The target is an HTH marR-type domain-containing protein from Bacillales.

Target sequence: MLNTYIKECLYFTANRLSRVITKMAEDEFAASGLSPTYAYLLMAVYEKEGISQKELGEILHLQPSTVTRLVEKLAVKGLVYNRVEGRMSLIYTTDKGKALEKVIHECWMNLRSRYGAILGHAEGDELSLRLYEVSDQLENKD

Starting nanobody, numbered sequentially like the target: QVQLVESGGGLVQPGRSLRLSCAASGYDFSEYFYAWYRQAPGKQRELVASINHKGFPHYADSVKGRFTISRDNGKNTVYLQMNSLKPEDTAVYYCNVFGTRYWGQGTQVTVSS

Co-folded model of the target and the binder:
């Protein structure tokens, strides 16, 4: 009976998976000096210098207040700066922030390799894509 | 649809070099990451090298310093330059659109005296 509640509901299984993968990600991203959440924010800025905080929230699926706090922390670390253009805050990397791009990419690859070695690389990729699709479906049907 | 065709495999002596090529077609080549995997008999398929859309490479520890991955977006081709080959490098080498189910057919590399 309890095994059914634990195994057959997305709430419990998804949250358990989240905790497990977060520990792996924290271990692998330690080489960047950043937690995975901050590293992903920088990854978004690398793809579009001058990205708005609104766009960051949309791409990273984060609340506006969360994006604000993350950007402020990265700015204090000297990794990004913002420019205000009209009503928009646009985010840019500093030279120090840009210098982390290759290390952050390596951390991302190492995380994928770590869980891929356990799950099978094809299986890990399929699961990742499926989780993204399911999250999108559940958010858009709410 | 997506097609990947590997070439350049063969039989070589230890210490020699080979260059593998992976020709891609059927999509916008420049937007994707690519990888080389290999599989030796009785072993799991393992990542050898990958390259992102900006040309940033990643290498397995076992090949770092000996292998070089590169891409030519003008020719829709990914390369793996394999130097200082060892018998342990013997495997079927596969090209992959990174993070997807799109695989090439594989090319055999055999390193033996």
């Amino acid at each position: 009976m309890l095994n059914t509640y634990i195994k057959e509901c997305l709430y419990f299984t998804a949250n358990r998976l989240s905790r497990v993968i977060t520990k792996m990600a924290e271990d692998e991203f330690a080489a960047s000096g950043l937690s995975p959440t901050y590293a992903y924010l920088l990854m978004a800025v690398y793809e579009k210098e001058g990205i708005s905080q609104k766009e960051l929230g949309e791409i990273l699926h984060l609340q506006p207040s969360t994006v604000t706090r993350l950007v402020e922390k990265l700015a204090v670390k000297g990794l990004v700066y913002n420019r205000v253009e009209g009503r928009m805050s646009l985010i840019y990397t500093t030279d120090k922030g840009k210098a982390l791009e290759k290390v952050i990419h390596e951390c991302w690859m190492n995380l994928r390799s770590r869980y891929g070695a356990i799950l099978g690389h094809a299986e890990g990729d399929e699961l990742s894509l499926r989780l993204y699709e399911v999250s999108d479906q559940l958010e858009n049907k709410d | 649809q997506v097609q990947l065709v590997e070439s350049g495999g063969g039989l070589v002596q230890p210490g020699r070099s080979l260059r593998l090529s992976c020709a891609a077609s059927g999509y916008d080549f420049s937007e994707y990451f690519y990888a080389w995997y290999r599989q030796a008999p009785g072993k799991q398929r393992e990542l050898v090298a990958s390259i992102n859309h900006k040309g940033f490479p990643h290498y397995a520890d076992s090949v770092k310093g000996r292998f070089t991955i590169s891409r030519d977006n003008g020719k829709n081709t990914v390369y793996l330059q394999m130097n200082s080959l060892k018998p342990e490098d013997t495997a079927v080498y596969y090209c992959n659109v990174f993070g997807t189910r799109y695989w090439g057919q594989g090319t055999q590399v055999t390193v033996s005296s």

All structures and binding effects here were computed rather than measured, and could be mistaken.

The first mutant gave the binder phenylalanine in place of Pro57, arginine in place of His58 and serine in place of Arg101. The predicted verdict was strongly detrimental. His58, in CDR2, had hydrogen-bonded to the target's Glu106 and rested against Met109, while Pro57 only grazed Glu106. In CDR3, Arg101 had formed a salt bridge with the target's Glu126. The mutant could not be placed reliably on the target, so the damage could not be traced to one edit.

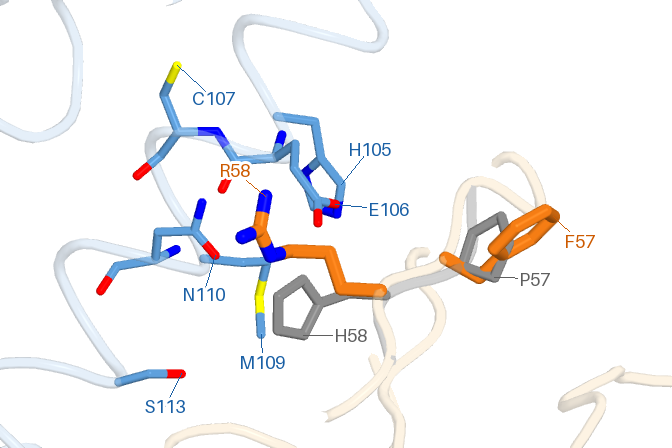
Arginine at 58 and phenylalanine at 57, overlaid on the earlier pose near the target's Glu106 and Met109, with old side chains gray, new ones orange and target residues blue. The close-ups each come from a single predicted structure, whose polar contacts are dashed; the discussion ignores those that don't recur across predictions.

Next came aspartate in place of Glu31, tyrosine in place of His58 and leucine in place of Phe98. The takeaway was that predicted binding improved greatly. Tyr58 gave up the hydrogen bond to the target's Glu106 but lay against Glu106, Met109 and Asn110, and hydrogen-bonded to the last. Leu98 kept phenylalanine's target partners, Trp108, Met109 and Arg112, and position 31 in CDR1 made no lasting contact either way. Tyrosine's longer reach was a plausible cause, though it was not isolated. All three edits were carried forward as the baseline.

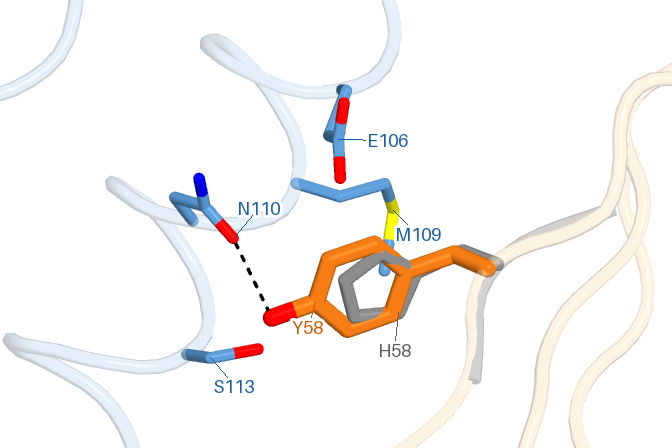
Tyrosine in place of His58, beside the target's Glu106, Met109 and Asn110.

With tyrosine in place of Phe33, tryptophan in place of Ser50 and serine in place of Lys54, the predicted strength of binding shrank sharply. Phe33, in CDR1, had leaned on the target's His105 and Trp108, and Ser50, in CDR2, had brushed Met109. Lys54 had made a salt bridge with the target's Glu101 and a hydrogen bond to the backbone of Tyr46. No dependable complex emerged. Lost charge pairing or crowding by tryptophan could each have contributed.

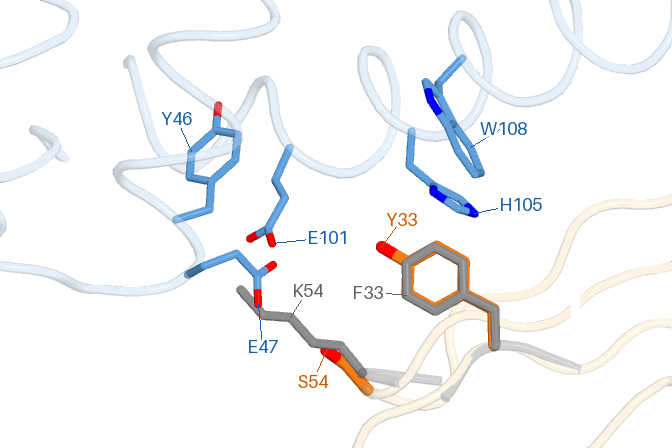
Tyrosine at 33 and serine at 54, overlaid on the earlier pose near the target's Tyr46, Glu101, His105 and Trp108.

Following a lone edit, histidine in place of Lys54, the target was expected to be bound far worse than by the baseline. The mutant's position on the target was uncertain. Histidine is shorter than lysine and mostly uncharged at neutral pH, so it probably could not maintain the links to the target's Glu101 and Tyr46 backbone.

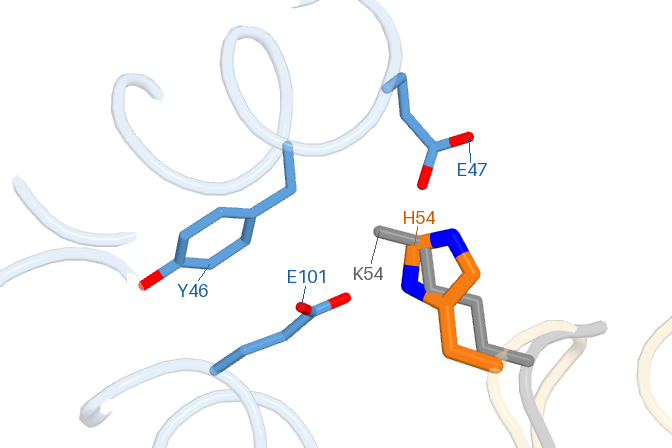
Histidine in place of Lys54, with the target's Tyr46, Glu47 and Glu101.

Threonine in place of Ser50, leucine in place of Phe56 and glutamate in place of Tyr58 presumably made the binder far inferior to the baseline, by prediction. Phe56, in CDR2, had spread across the target's Glu101, Lys102 and His105. The edits removed both that ring and Tyr58's, and put a negative charge near the target's Glu106. Either change might have hurt, but no trustworthy arrangement was found to show how.

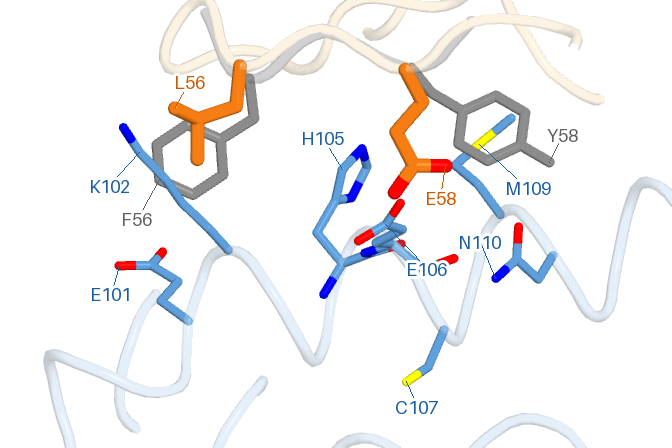
Glutamate at 58 and leucine at 56, overlaid on the earlier pose along the target's Glu101, His105, Glu106 and Met109.

For the mutant with tyrosine in place of Phe56, isoleucine in place of Leu98 and aspartate in place of Gly99, the computed verdict was detrimental. Tyr56 gained a hydrogen bond to the target's Glu101 but lost His105. Ile98 held the target's Trp108 and Met109 but lost Arg112. Gly99 had skimmed the target's Arg112 and Asp125, whereas Asp99 only skimmed Trp108. The new hydrogen bond apparently did not repay the combined losses.

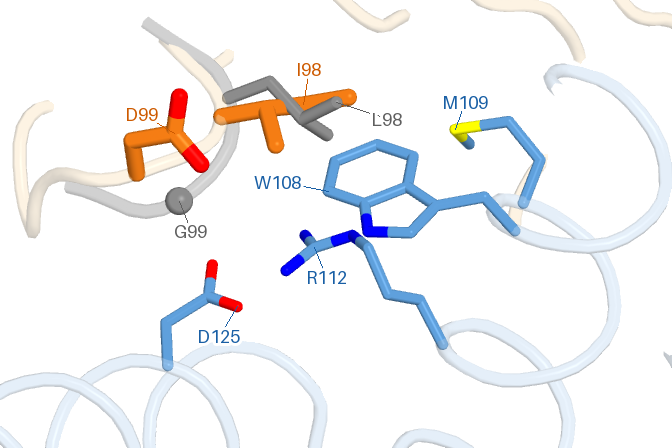
Isoleucine at 98 and aspartate at 99, with the target's Trp108, Met109, Arg112 and Asp125.

The takeaway for serine in place of both Phe56 and Tyr58, with tryptophan in place of Gly99, was that modelled binding deteriorated severely. No convincing binding mode remained. Serine is too small to cover the stretch from the target's Glu101 to Asn110 as the two rings had, and tryptophan may also have strained CDR3 where a flexible glycine had been.

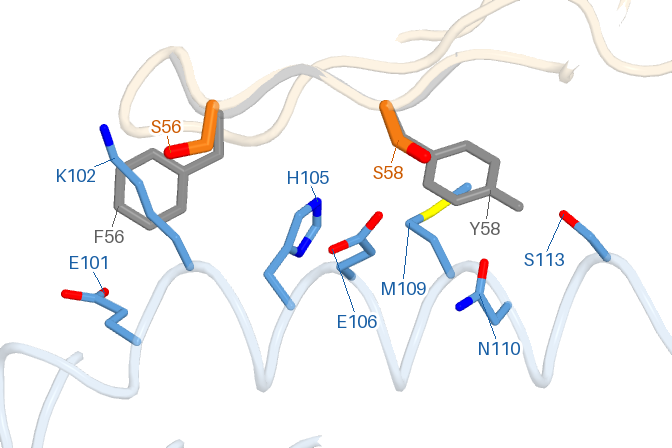
Serines at 56 and 58, overlaid on the earlier pose beside the target's Glu101, His105, Met109 and Asn110.

For the mutant with tryptophan in place of Tyr58, the predicted strength of binding grew. Trp58 still lay against the target's Glu106 and Met109 and still hydrogen-bonded to Asn110, and it now reached Ser113. The larger indole ring seemed to cover more of the helix while retaining a hydrogen-bond donor. This single edit was carried into the new baseline.

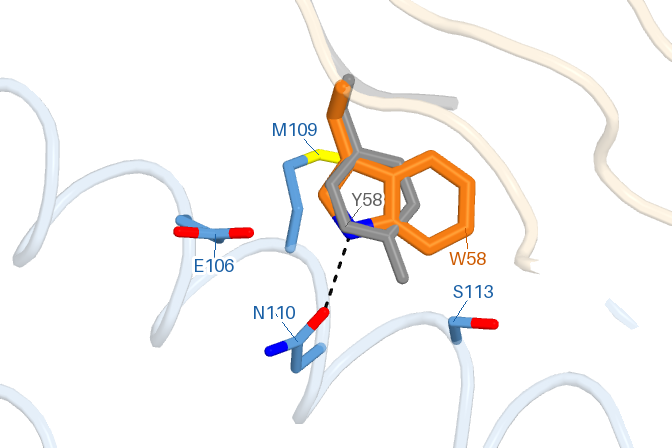
Tryptophan in place of Tyr58, with the target's Glu106, Met109, Asn110 and Ser113.

Following the edit to glutamate in place of Phe33, the target was predicted to be bound worse than by the baseline. Where phenylalanine had pressed against the target's His105 and Trp108, glutamate made only glancing contact with them and Met109. The binder's Ser50, which sat against Met109 in this baseline, lost that contact too. A carboxylate was probably a poor match for this largely nonpolar patch.

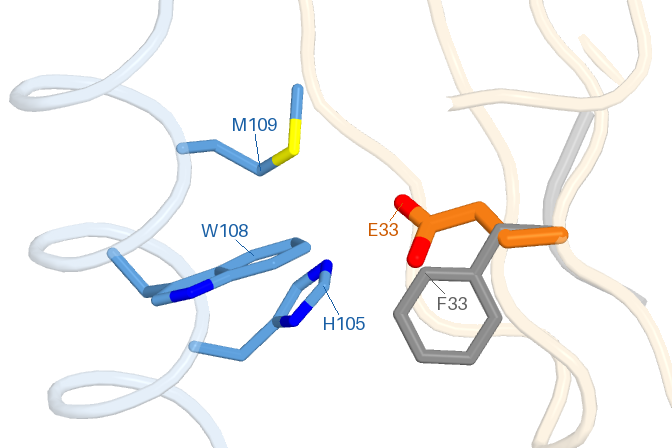
Glutamate in place of Phe33, near the target's His105, Trp108 and Met109.

Leucine in place of both Ser50 and Phe56, with valine in place of Leu98, left the binder far inferior to the baseline in predicted binding. Leu50 stayed on the target's Met109. Leu56 kept the target's Glu101 and His105, adding a backbone hydrogen bond to the latter, but lost Lys102, while the binder's His53 settled against the target's Glu47. Val98 lost the target's Trp108 and Met109 and scarcely reached Arg112. That retreat of a shorter side chain was a likely cost, though it was not tested alone.

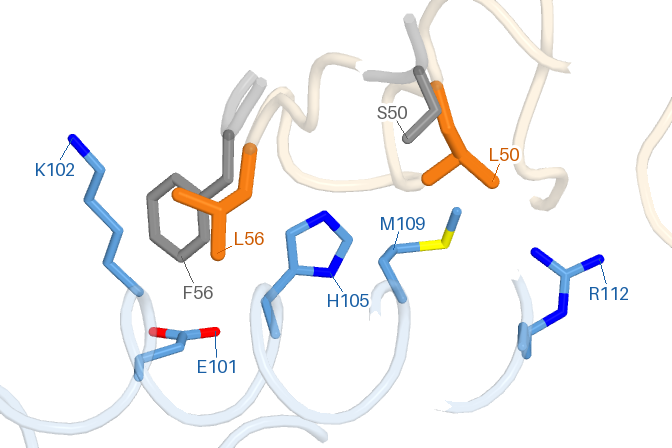
Leucines at 50 and 56, with the target's Glu101, Lys102, His105 and Met109.

Valine in place of Lys54, with tyrosine in place of both Trp58 and Gly99, drew a strongly detrimental predicted verdict. The complex could not be modelled with confidence. Valine could offer neither of lysine's polar links, and tyrosine at 58 undid the earlier gain. Lys54 had sat near the target's like-charged Lys98, but any relief of that repulsion did not rescue the mutant.

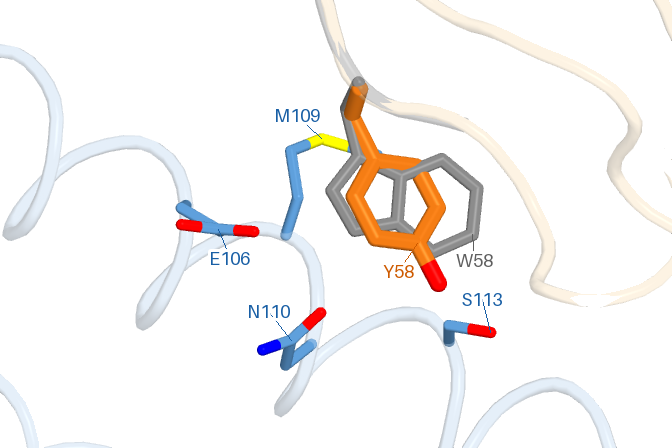
Tyrosine in place of Trp58, overlaid on the earlier pose by the target's Glu106, Met109, Asn110 and Ser113.

For threonine in place of Trp58, the takeaway was that predicted binding deteriorated greatly. Thr58 still met the target's Glu106 and Met109, but the contact with Ser113 and the hydrogen bond to Asn110 were gone. Threonine has a hydrogen-bonding group of its own, but apparently lacked the reach to use it here.

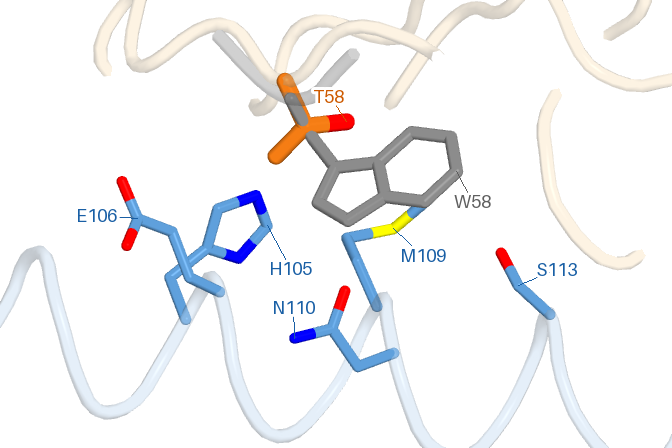
Threonine in place of Trp58, with the target's Glu106, Met109, Asn110 and Ser113.

With isoleucine in place of Trp58, the computed strength of binding shrank steeply. Ile58 rested on the target's His105, Glu106 and Met109 but missed Asn110 and Ser113, and the binder's Ser50 came away from Met109. Hydrophobicity alone thus seemed insufficient at 58 without a broad ring and its hydrogen-bond donor.

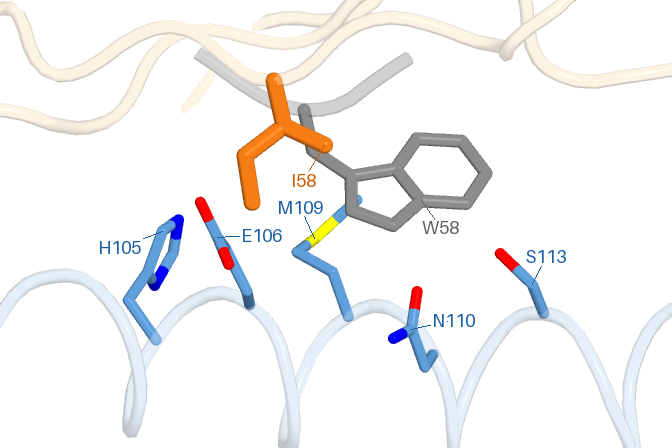
Isoleucine in place of Trp58, with the target's His105, Glu106, Met109 and Asn110.

Following edits to aspartate in place of both Phe33 and Ser50, and phenylalanine in place of Gly99, the target was expected to be bound far worse than by the baseline. Several contacts were new: Asp50 hydrogen-bonded to the target's His105 while staying on Met109, Phe99 met the target's Trp108 and Leu129, and the binder's framework Leu47 met the target's His121. However, Asp33 held no stable contact, and Leu98 lost the target's Met109. The gains seemed unable to offset a disturbed hydrophobic center.

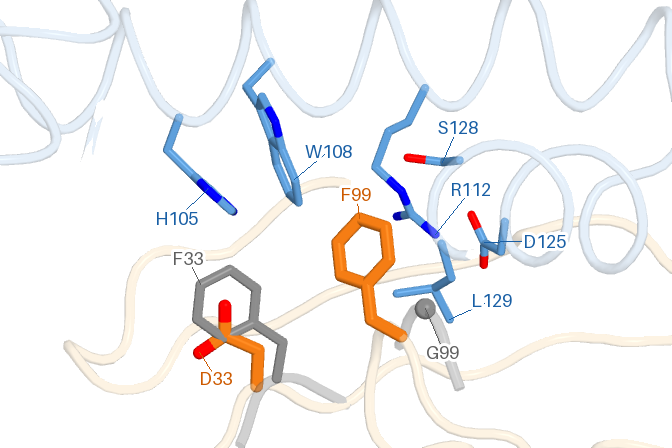
Phenylalanine at 99 and aspartate at 33, with the target's His105, Trp108 and Leu129.

Serine in place of Phe56, aspartate in place of Leu98 and arginine in place of Thr100 made the binder, as modelled, far inferior to the baseline. It had no reliable placement. Thr100 had only brushed the target's Asp125, and any attraction arginine offered there presumably could not compensate for removing the ring at 56 and putting a charge against the target's Trp108 and Met109.

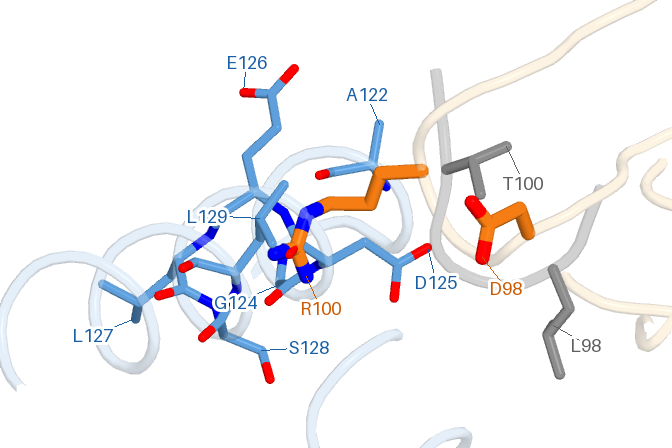
Aspartate at 98 and arginine at 100, overlaid on the earlier pose near the target's Asp125, Glu126 and Leu129.

For aspartate in place of Phe33 on its own, the predicted verdict was detrimental. Asp33 lost the target's His105 and Trp108, and the effect spread: the binder's Ser50 left Met109, and its Leu98 left Trp108. As with glutamate, an acidic side chain here appeared to loosen neighboring contacts as well as its own.

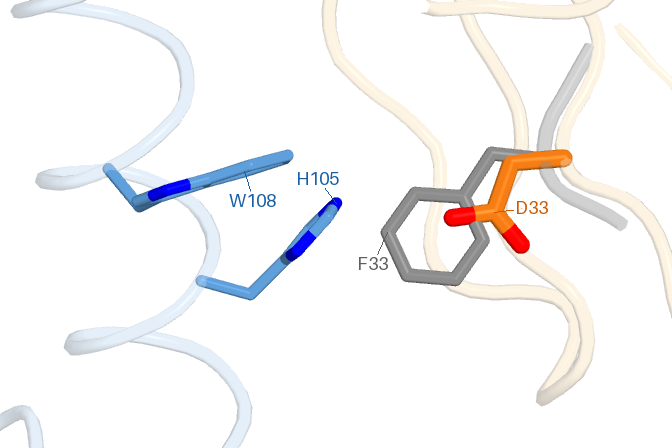
Aspartate in place of Phe33, near the target's His105 and Trp108.

The takeaway for methionine in place of Phe33 was that predicted binding held about steady. Met33 let go of the target's His105 but stayed against Trp108. Set beside the acidic mutants, this suggested that nonpolar contact with Trp108 mattered more than an aromatic ring. With no clear gain, the baseline kept Phe33.

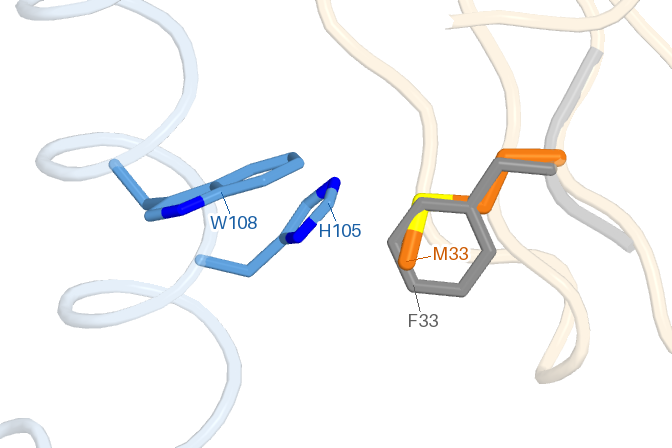
Methionine in place of Phe33, with the target's His105 and Trp108.

The best design overall carried aspartate in place of Glu31, tryptophan in place of His58 and leucine in place of Phe98. It was predicted to bind far better than the starting nanobody, with moderate confidence in its modelled interface.

Final sequence: QVQLVESGGGLVQPGRSLRLSCAASGYDFSDYFYAWYRQAPGKQRELVASINHKGFPWYADSVKGRFTISRDNGKNTVYLQMNSLKPEDTAVYYCNVLGTRYWGQGTQVTVSS

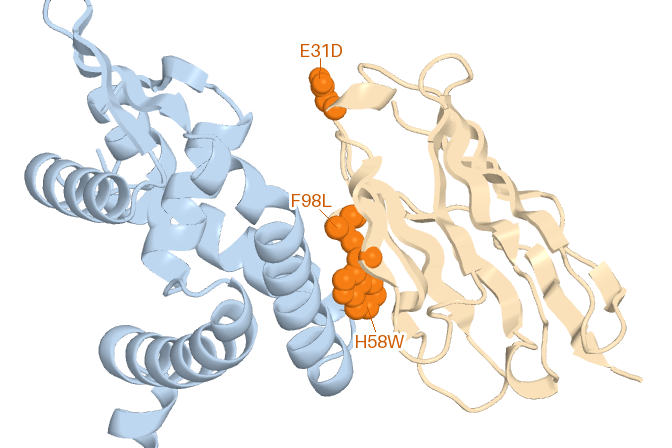
The whole final complex, with the target pale blue, the binder pale orange and the side chains that differ from the start as orange spheres.

The predictions favored a binder that covered the target's helical surface from Glu101 to Ser113 with large side chains. At binder position 58 they preferred tryptophan, then tyrosine, both of which hydrogen-bonded to the target's Asn110. Position 33 wanted a sizeable nonpolar residue, phenylalanine or methionine, against the target's Trp108. At 54 they favored lysine, tied to the target's Glu101 and Tyr46 backbone. Phe56 over the target's Glu101, Lys102 and His105, and Leu98 against its Trp108, Met109 and Arg112, also looked worth keeping, though they were changed only alongside other edits. The binder's Tyr37, Ser50, Asn52 and His53 completed the interface, meeting the target's His121, Met109, His105 and Glu47 respectively.

The predictions most clearly disfavored acidic residues at 33, threonine or isoleucine at 58, and histidine at 54. More tentatively, they argued against shrinking 56 or 98, replacing Ser50 or Gly99, and trading the central nonpolar contacts for new ones elsewhere.